Client: The target is monooxygenase YcnE from unclassified Methanosarcinaceae: MFIVLAQFKIKPGTKDEFIRLAGPLVMGSRAEVGCLSYELFESTERENVLIIVEKWIDRAVFENHVATAHFEIFGKTAGPLLIEERDVRMYPAYEECQ

The starting antibody Fv, numbered sequentially along each chain, is: VH: DVQLVESGGGLVQPGGSRKLSCSASGFDIKKYQMHWVRQAPEKGLEWVAYIEGYSSKAYYADTVKGRFTISRDDPKNTLFLQMTSLRSEDTAMYYCVRIGYVDPYQYFMFWGQGTTLTVSS VL: DIVMTQATSSVPVTPGESVSISCRSSKSFHYSDGNSLVYWFLQRPGQSPQLLIYRASNRASGVPDRFSGSGSGTAFTLTISRLEAEDVGVYYCMQMLQEPLTFGAGTKLELK

A model of the two together, with the target as the first chain:
């Protein structure tokens, strides 16, 4: 499993627009082969901070994801709303059974 | 409402060519991952190809790679499957399939009615 | 390629009973959050396939709650509680973990 945490710090007053622009990204990503989950969250404590929590079967599938049109379009359209470059953390991982 | 209507099937000789069409209504075909799935007579389902939304990036089953090409015409809202070097094993009902979420909470997979291709002498 | 195996090709059924259909994958889907990329379809006689279950355990929109999916790892099950006569047809499992996408051979439910 390959986990990606993509954090966004956005300009005040732009949250509704950011979420609207993320809609096609989230729905397109969830339809990709090997996408285990793809969810957008907002911070309850840090205003104008959002995170996408992504789970992919492996790194190769994630590399296909970053080559998609919905990924590229979101980067171009949402970029102006960011106060800094997005923070992307990637982790090879496995899920422990309980 | 979402509707997918396949056409272009019929009888073709081995080694021949055929282009299948899928007309979409109720949604914008360019936004969604689109698939072709086939079913041989009295057989199960076999995935054939899919094309990504907003791009021309496509993927094929090994059984059709190099012979079939999936494409779409976004202004006409139509998906295509160009088939060449047809074999008797390609005889099947061909379905057009849209995959994806309608909204964050509803996953749909829409199937057309199918069009029958018969590859026979 | 991932092989999806439905070992049972046909199951005779009676309306009102509960029925389980099995599907086994050649590759493990070890995800405890129910995000195994396994899908279930019903094809009624003379009709196109209809999605019943996505990601192993989630009912598609408009699918009755008598249909449920379960499983993880390599073993997946579709369960129909209180089967109705309209539930007869062929049930397919499919994986979307990796290309090529692959289906099971199908399990036919038919009235006794």
């Amino acid at each position: 499993m390959f986990i990606v945490l993509a954090q966004f710090k956005i300009k005040p007053g732009t949250k509704d627009e950011f979420i609207r622009l993320a809609g096609p990204l989230v729905m397109g990503s969830r339809a990709e082969v090997g996408c285990l989950s793809y969810e957008l969250f907002e911070s309850t404590e840090r205003e104008n901070v959002l995170i996408i929590v992504e789970k992919w079967i492996d790194r190769a599938v994630f590399e296909n994801h970053v080559a998609t049109a919905h990924f590229e379009i979101f980067g171009k359209t949402a970029g102006p709303l960011l106060i800094e470059e997005r923070d992307v953390r990637m982790y090879p991982a496995y899920e422990e059974c309980q | 409402d979402v509707q997918l209507v396949e056409s272009g099937g019929g009888l073709v000789q081995p080694g021949g060519s055929r282009k299948l069409s899928c007309s979409a209504s109720g949604f914008d075909i360019k936004k969604y991952q689109m698939h072709w799935v086939r079913q041989a007579p009295e057989k199960g389902l076999e995935w054939v190809a899919y094309i990504e939304g907003y791009s021309s990036k496509a993927y094929y089953a090994d059984t059709v790679k190099g012979r079939f090409t999936i494409s779409r015409d976004d202004p006409k809202n139509t998906l295509f499957l160009q088939m060449t070097s047809l074999r008797s094993e390609d005889t099947a009902m061909y379905y057009c399939v849209r995959i994806g979420y309608v909204d964050p909470y509803q996953y749909f997979m829409f199937w057309g009615q199918g069009t029958t291709l018969t590859v026979s002498s | 390629d991932i092989v999806m195996t439905q070992a049972t090709s046909s199951v005779p059924v009676t309306p009102g009973e509960s029925v389980s259909i099995s599907c086994r994958s050649s590759k493990s889907f070890h995800y405890s959050d129910g995000n195994s990329l396994v899908y279930w379809f019903l094809q009624r006689p003379g009709q196109s396939p209809q999605l019943l279950i996505y990601r192993a355990s989630n009912r598609a929109s408009g699918v009755p709650d008598r249909f449920s999916g379960s499983g993880s790892g390599t073993a997946f099950t579709l369960t129909i509680s209180r089967l109705e006569a309209e539930d007869v047809g062929v049930y397919y499992c499919m994986q979307m973990l990796q290309e090529p996408l692959t289906f099971g051979a199908g399990t036919k439910l038919e009235l006794k």

Consultant: Every structure and outcome here is a computed prediction, with no experimental confirmation.

Client: If HC Tyr54→Trp/HC Ser55→Asn were made, would binding suffer?

Consultant: Yes, it is predicted to suffer. Both original CDR-H2 residues graze target Ala69, and Tyr54 also brushes Ile73. Larger side chains may crowd that helical surface, but the variant has no reliable placement to confirm this. The starting design remains the incumbent.

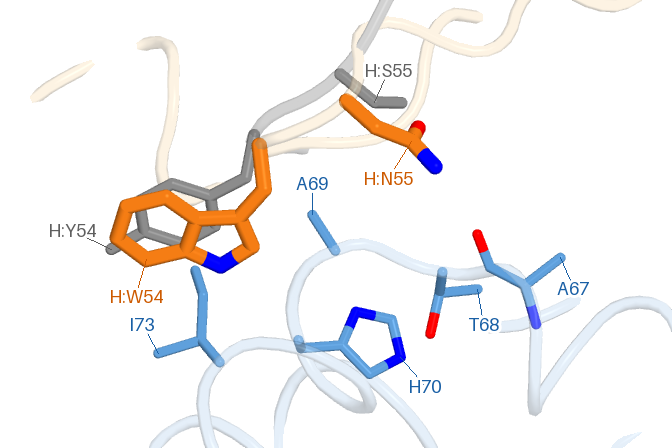
HC Tyr54→Trp/HC Ser55→Asn overlaid on the earlier pose near target Ala69, His70 and Ile73, with old side chains gray, new ones orange and the target blue. Here and below, any dashes link polar atoms that lie close in one sampled model; a bond that most other predictions lack is treated as absent in the text.

Client: What does HC Ser55→Tyr/LC Leu37→Asn do to affinity?

Consultant: It reduces predicted affinity. LC Leu37, in CDR-L1, rests against target Gly34 and Leu36, a patch that polar Asn should suit less well. Tyr also adds bulk beside target Ala69. The variant's pose is uncertain, and either swap could be responsible.

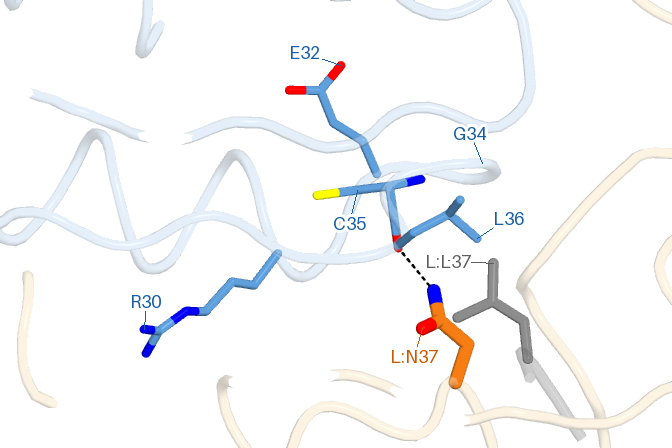
LC Leu37→Asn with target Gly34, Cys35 and Leu36.

Client: Is HC Tyr107→Phe/LC Glu99→Leu favourable or unfavourable?

Consultant: Favourable in the prediction, making this the incumbent. LC position 99, in CDR-L3, lies against target Val33 before and after, and Leu plausibly suits that hydrophobic neighbour better than a carboxylate. HC position 107 makes no lasting contact either way, though I can't separate the swaps. Elsewhere, LC Asp33 loses both its salt bridge to target Lys55 and its proximity to the like-charged Glu95, while LC Asn35 loses a hydrogen bond to the target Leu36 backbone.

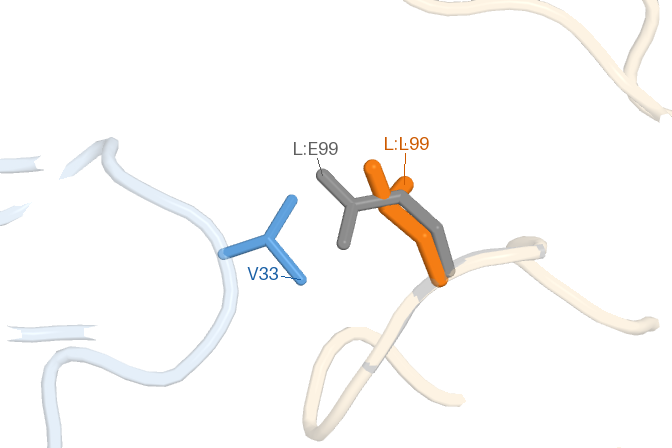
LC Glu99→Leu with target Val33.

Client: Quick check on LC Tyr31→Leu/LC Arg55→His: gain, loss, or wash?

Consultant: A predicted loss. Tyr31 leans on target Leu36, whereas Leu31 meets Met1 instead. Arg55, in CDR-L2, hydrogen-bonds to the target Leu36 backbone, which the shorter His doesn't reach. Loosening the hold on Leu36 probably outweighs the return of the salt bridge between LC Asp33 and target Lys55.

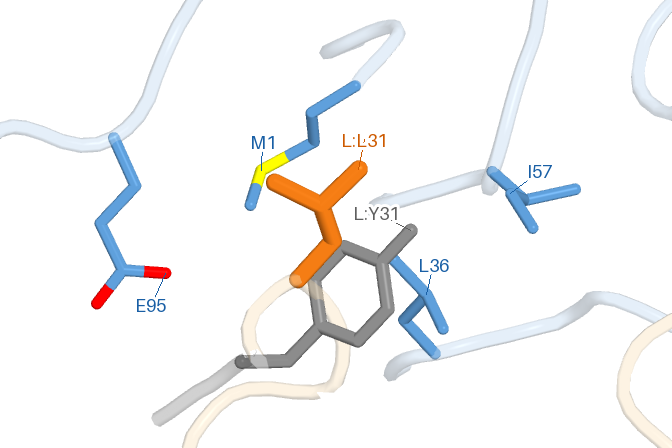
LC Tyr31→Leu with target Met1, Leu36 and Ile57.

Client: Would binding suffer with HC Gly53→Lys/LC Leu37→Thr?

Consultant: Yes, severely, according to the prediction. Lys introduces a long, charged side chain where Gly skims target Ala69. Thr is shorter and more polar than the Leu covering target Gly34 and Leu36. No dependable pose emerges, so the cause stays open.

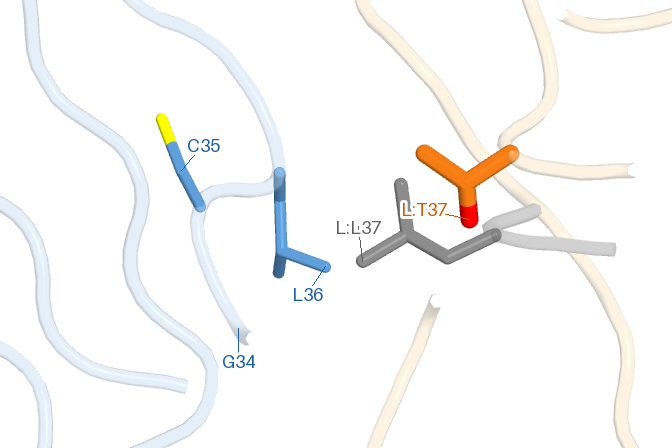
LC Leu37→Thr with target Gly34, Cys35 and Leu36.

Client: What happens to affinity with HC Gly53→Pro/LC Asp33→Glu/LC Leu97→Ile?

Consultant: Predicted affinity rises, and all three swaps enter the incumbent. Pro53 grazes target Ala69 as Gly did, and Ile97 keeps Leu's contact with target Ile57. Glu33 comes near target Glu95, a like-charge pairing, where Asp had no stable partner. These contacts don't explain the gain, though Pro might stiffen CDR-H2 helpfully.

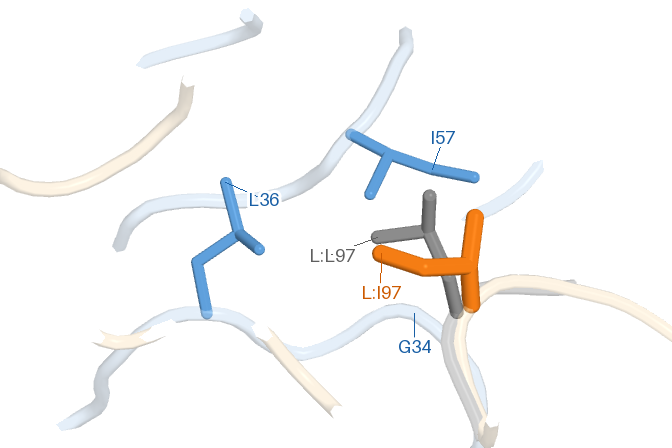
LC Leu97→Ile with target Gly34, Leu36 and Ile57.

Client: Would you call HC Tyr50→Ile/HC Tyr54→Ser/LC Ser32→Asn favourable or unfavourable?

Consultant: Strongly unfavourable, as modelled. The tyrosines lightly touch target Val33 and Ala69 respectively, and the Ser32 backbone hydrogen-bonds to target Glu95. Removing both rings could disturb the shape of CDR-H2, but this variant can't be placed with confidence.

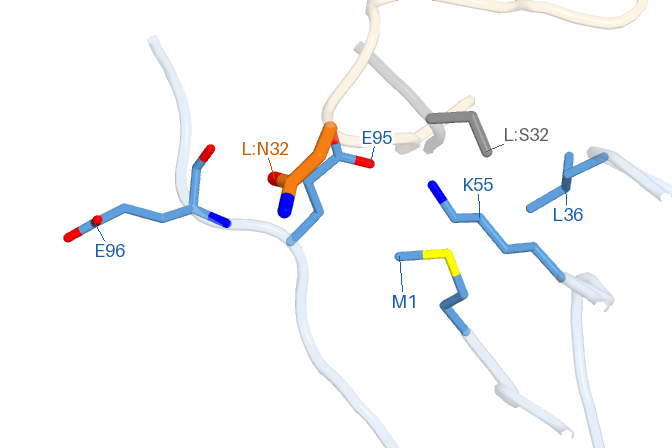
LC Ser32→Asn overlaid on the earlier pose, with target Leu36, Lys55 and Glu95.

Client: And LC Leu37→Ala: gain, loss, or wash?

Consultant: A large predicted loss, this time from a single swap. Ala fails to maintain Leu's packing against target Gly34 and Leu36. In CDR-H3, HC Tyr101 also slips off target Ala31, while HC Pro104 picks up Met27. I infer that LC position 37 needs a sizeable hydrophobic side chain, which fits the Asn and Thr variants too.

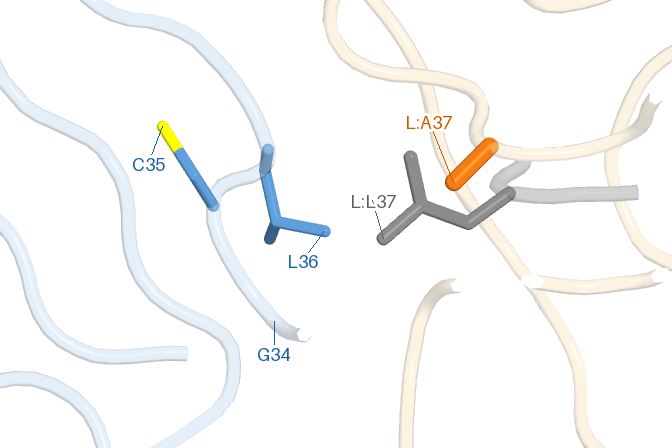
LC Leu37→Ala with target Gly34, Cys35 and Leu36.

Client: If HC Tyr50→Ile/LC Tyr31→His were made, would binding suffer?

Consultant: Yes, expected binding drops sharply, and the pose becomes unreliable. His is smaller and more polar than the Tyr lying against target Met1 and Leu36. HC Tyr50 only brushes target Val33, yet both variants carrying Ile there fare very poorly. It may support the fold, although it is never swapped alone.

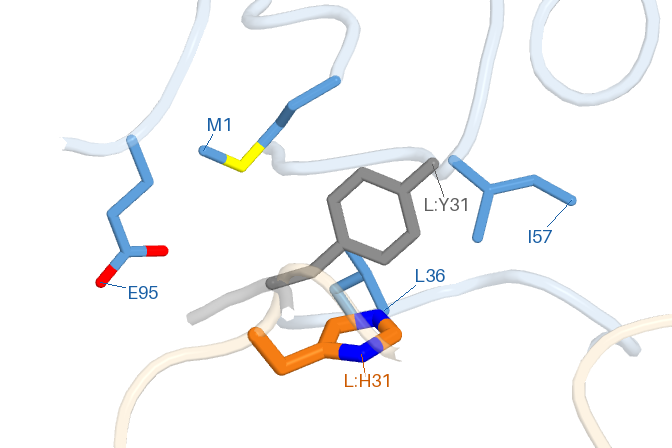
LC Tyr31→His overlaid on the earlier pose, with target Met1, Leu36 and Ile57.

Client: How does HC Ser55→Tyr/HC Tyr101→Asp/LC Ile97→Val affect affinity?

Consultant: It greatly reduces predicted affinity. Tyr101 spreads across Met27, Arg30 and Ala31 on a target helix, a surface Asp could hardly cover. Val shortens the side chain meeting target Ile57, and Tyr55 again adds bulk near target Ala69. With no trustworthy pose, I can't apportion the loss.

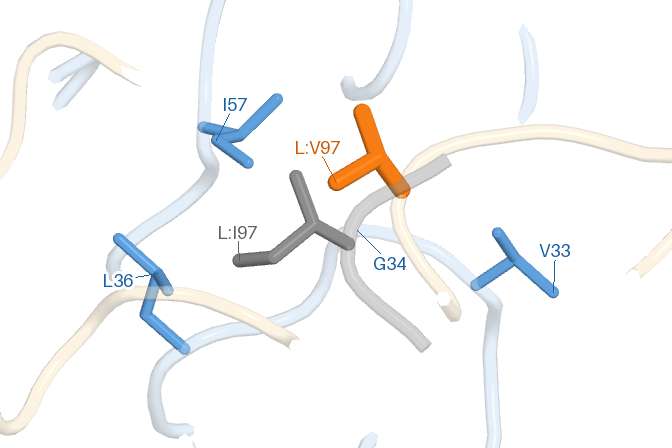
LC Ile97→Val with target Val33, Gly34 and Ile57.

Client: Is HC Pro53→Leu/LC Ser32→Asn favourable or unfavourable?

Consultant: Neither; predicted binding looks about the same, so the incumbent stays. Leu53 packs against target Gly28 and His70, where Pro just skimmed Ala69, and Asn32 still hydrogen-bonds to target Glu95. HC Gln33 gains packing with target Ala31, and HC Tyr54 with His70 and Ile73. However, HC Tyr101 loses target Ala31 and LC Tyr31 loses Met1, so the changes may cancel. Asn32 being tolerated here suggests that the HC swaps drove its earlier variant's loss.

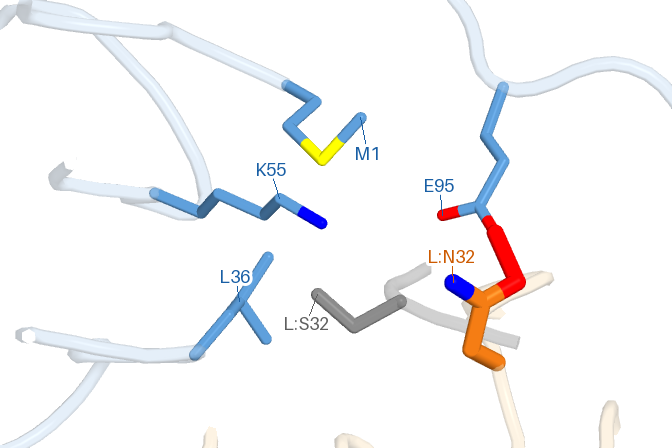
LC Ser32→Asn with target Leu36, Lys55 and Glu95.

Client: Quick check on HC Val102→Asp: gain, loss, or wash?

Consultant: A predicted gain, and it joins the incumbent. Both residues make only glancing contact with target Met27, so the contacts offer no explanation. This CDR-H3 position may be exposed enough to prefer a charged side chain.

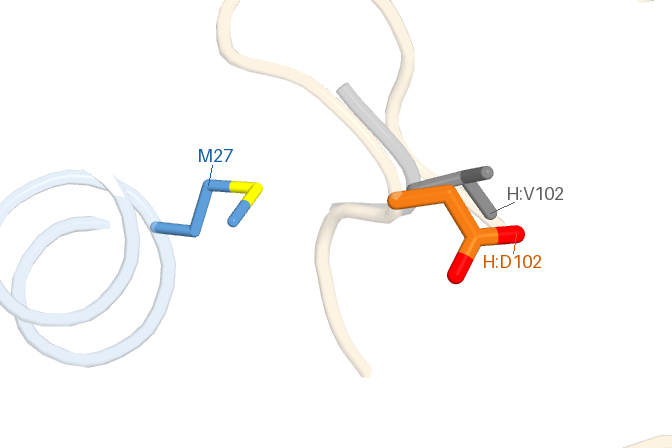
HC Val102→Asp with target Met27.

Client: Would HC Ser55→Gly make binding suffer?

Consultant: No, it is predicted to improve, so Gly is carried forward. Ser has no persistent contact in the incumbent, while Gly grazes target Ala69. HC Glu52 now packs against Ala69 and hydrogen-bonds to its backbone, and HC Tyr54 gains target Pro24. Gly probably lets CDR-H2 settle closer, consistent with the poorer variants carrying Asn or Tyr here.

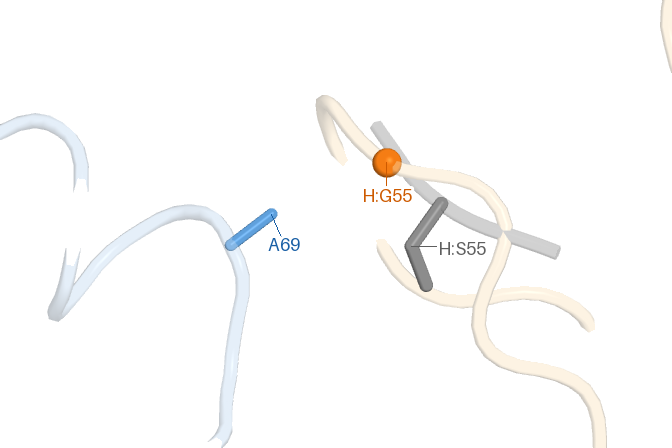
HC Ser55→Gly with target Ala69.

Client: What does HC Tyr101→Asp do to affinity by itself?

Consultant: It cuts predicted affinity steeply. The ring's packing across target Met27, Arg30 and Ala31 dwindles to a faint touch on Met27. HC Tyr32 and Gln33 pick up target Met27 and Ala31 respectively, but LC Asn35 leaves target Leu36, and LC Ile97 loses its backbone hydrogen bond with target Gly34. The ring seems to help seat both chains.

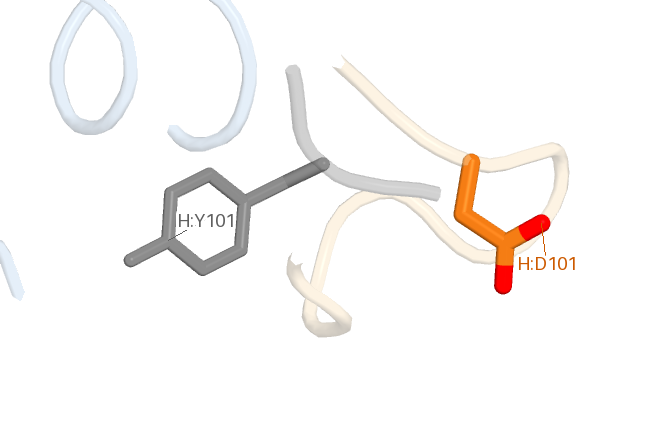
HC Tyr101→Asp, with the earlier binder laid onto the new pose and no target residues drawn.

Client: Is LC Tyr31→Phe favourable or unfavourable?

Consultant: Neither; the prediction is roughly neutral, and Tyr stays. Phe retains target Met1 and Leu36 and adds Ile57. The hydroxyl appears dispensable, while the Leu and His variants hint that a large, hydrophobic ring matters.

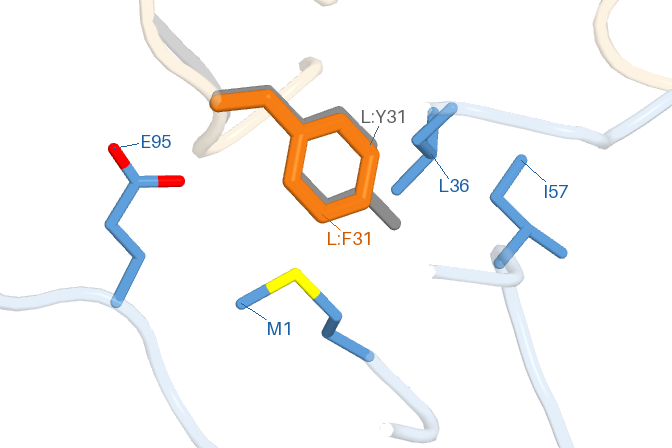
LC Tyr31→Phe with target Met1, Leu36 and Ile57.

Client: Which design comes out best overall?

Consultant: The incumbent, carrying HC Gly53→Pro/Ser55→Gly/Val102→Asp/Tyr107→Phe and LC Asp33→Glu/Leu97→Ile/Glu99→Leu. Its predicted binding is far better than the start's, with a confidently modelled interface.

Its sequence is: VH: DVQLVESGGGLVQPGGSRKLSCSASGFDIKKYQMHWVRQAPEKGLEWVAYIEPYGSKAYYADTVKGRFTISRDDPKNTLFLQMTSLRSEDTAMYYCVRIGYDDPYQFFMFWGQGTTLTVSS VL: DIVMTQATSSVPVTPGESVSISCRSSKSFHYSEGNSLVYWFLQRPGQSPQLLIYRASNRASGVPDRFSGSGSGTAFTLTISRLEAEDVGVYYCMQMIQLPLTFGAGTKLELK

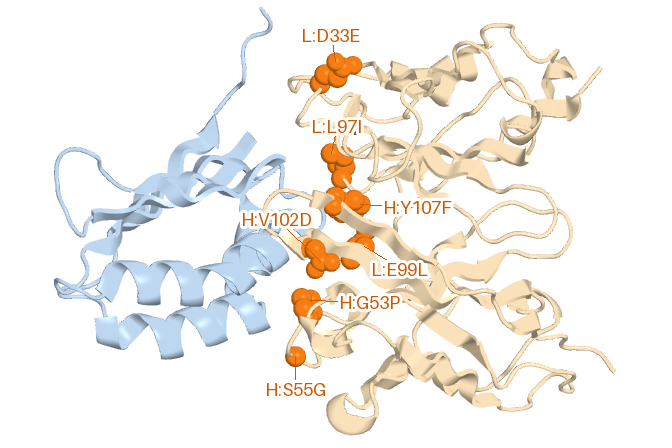
The whole final complex, target pale blue and binder pale orange, with side chains that differ from the start as orange spheres.

Client: So what does this target want from a binder?

Consultant: The predictions favour hydrophobic cover combined with hydrogen bonds to the target backbone. The clearest needs are HC Tyr101, a broad ring across target Met27, Arg30 and Ala31, and LC Leu37 over target Gly34 and Leu36. Around them, the favoured design has Tyr or Phe at LC position 31 against target Met1 and Leu36, LC Ile97 against Ile57, and LC Leu99 and Leu101 against Val33.

Target backbone bonds run from Gly34 to the backbones of LC Met96 and Ile97, from Leu36 to LC Arg55, from Ala31 to HC Gln33, and from Ala69 to HC Glu52. Gly is favoured at HC position 55, apparently helping HC Tyr54 lie against target Pro24 and Ile73, and Asp is favoured at HC position 102.

The predictions argue against small or polar replacements for HC Tyr101 and LC Leu37. More tentatively, since those swaps come in combinations, they discourage bulk at HC position 55 and giving up the rings of HC Tyr50, HC Tyr54 or LC Tyr31.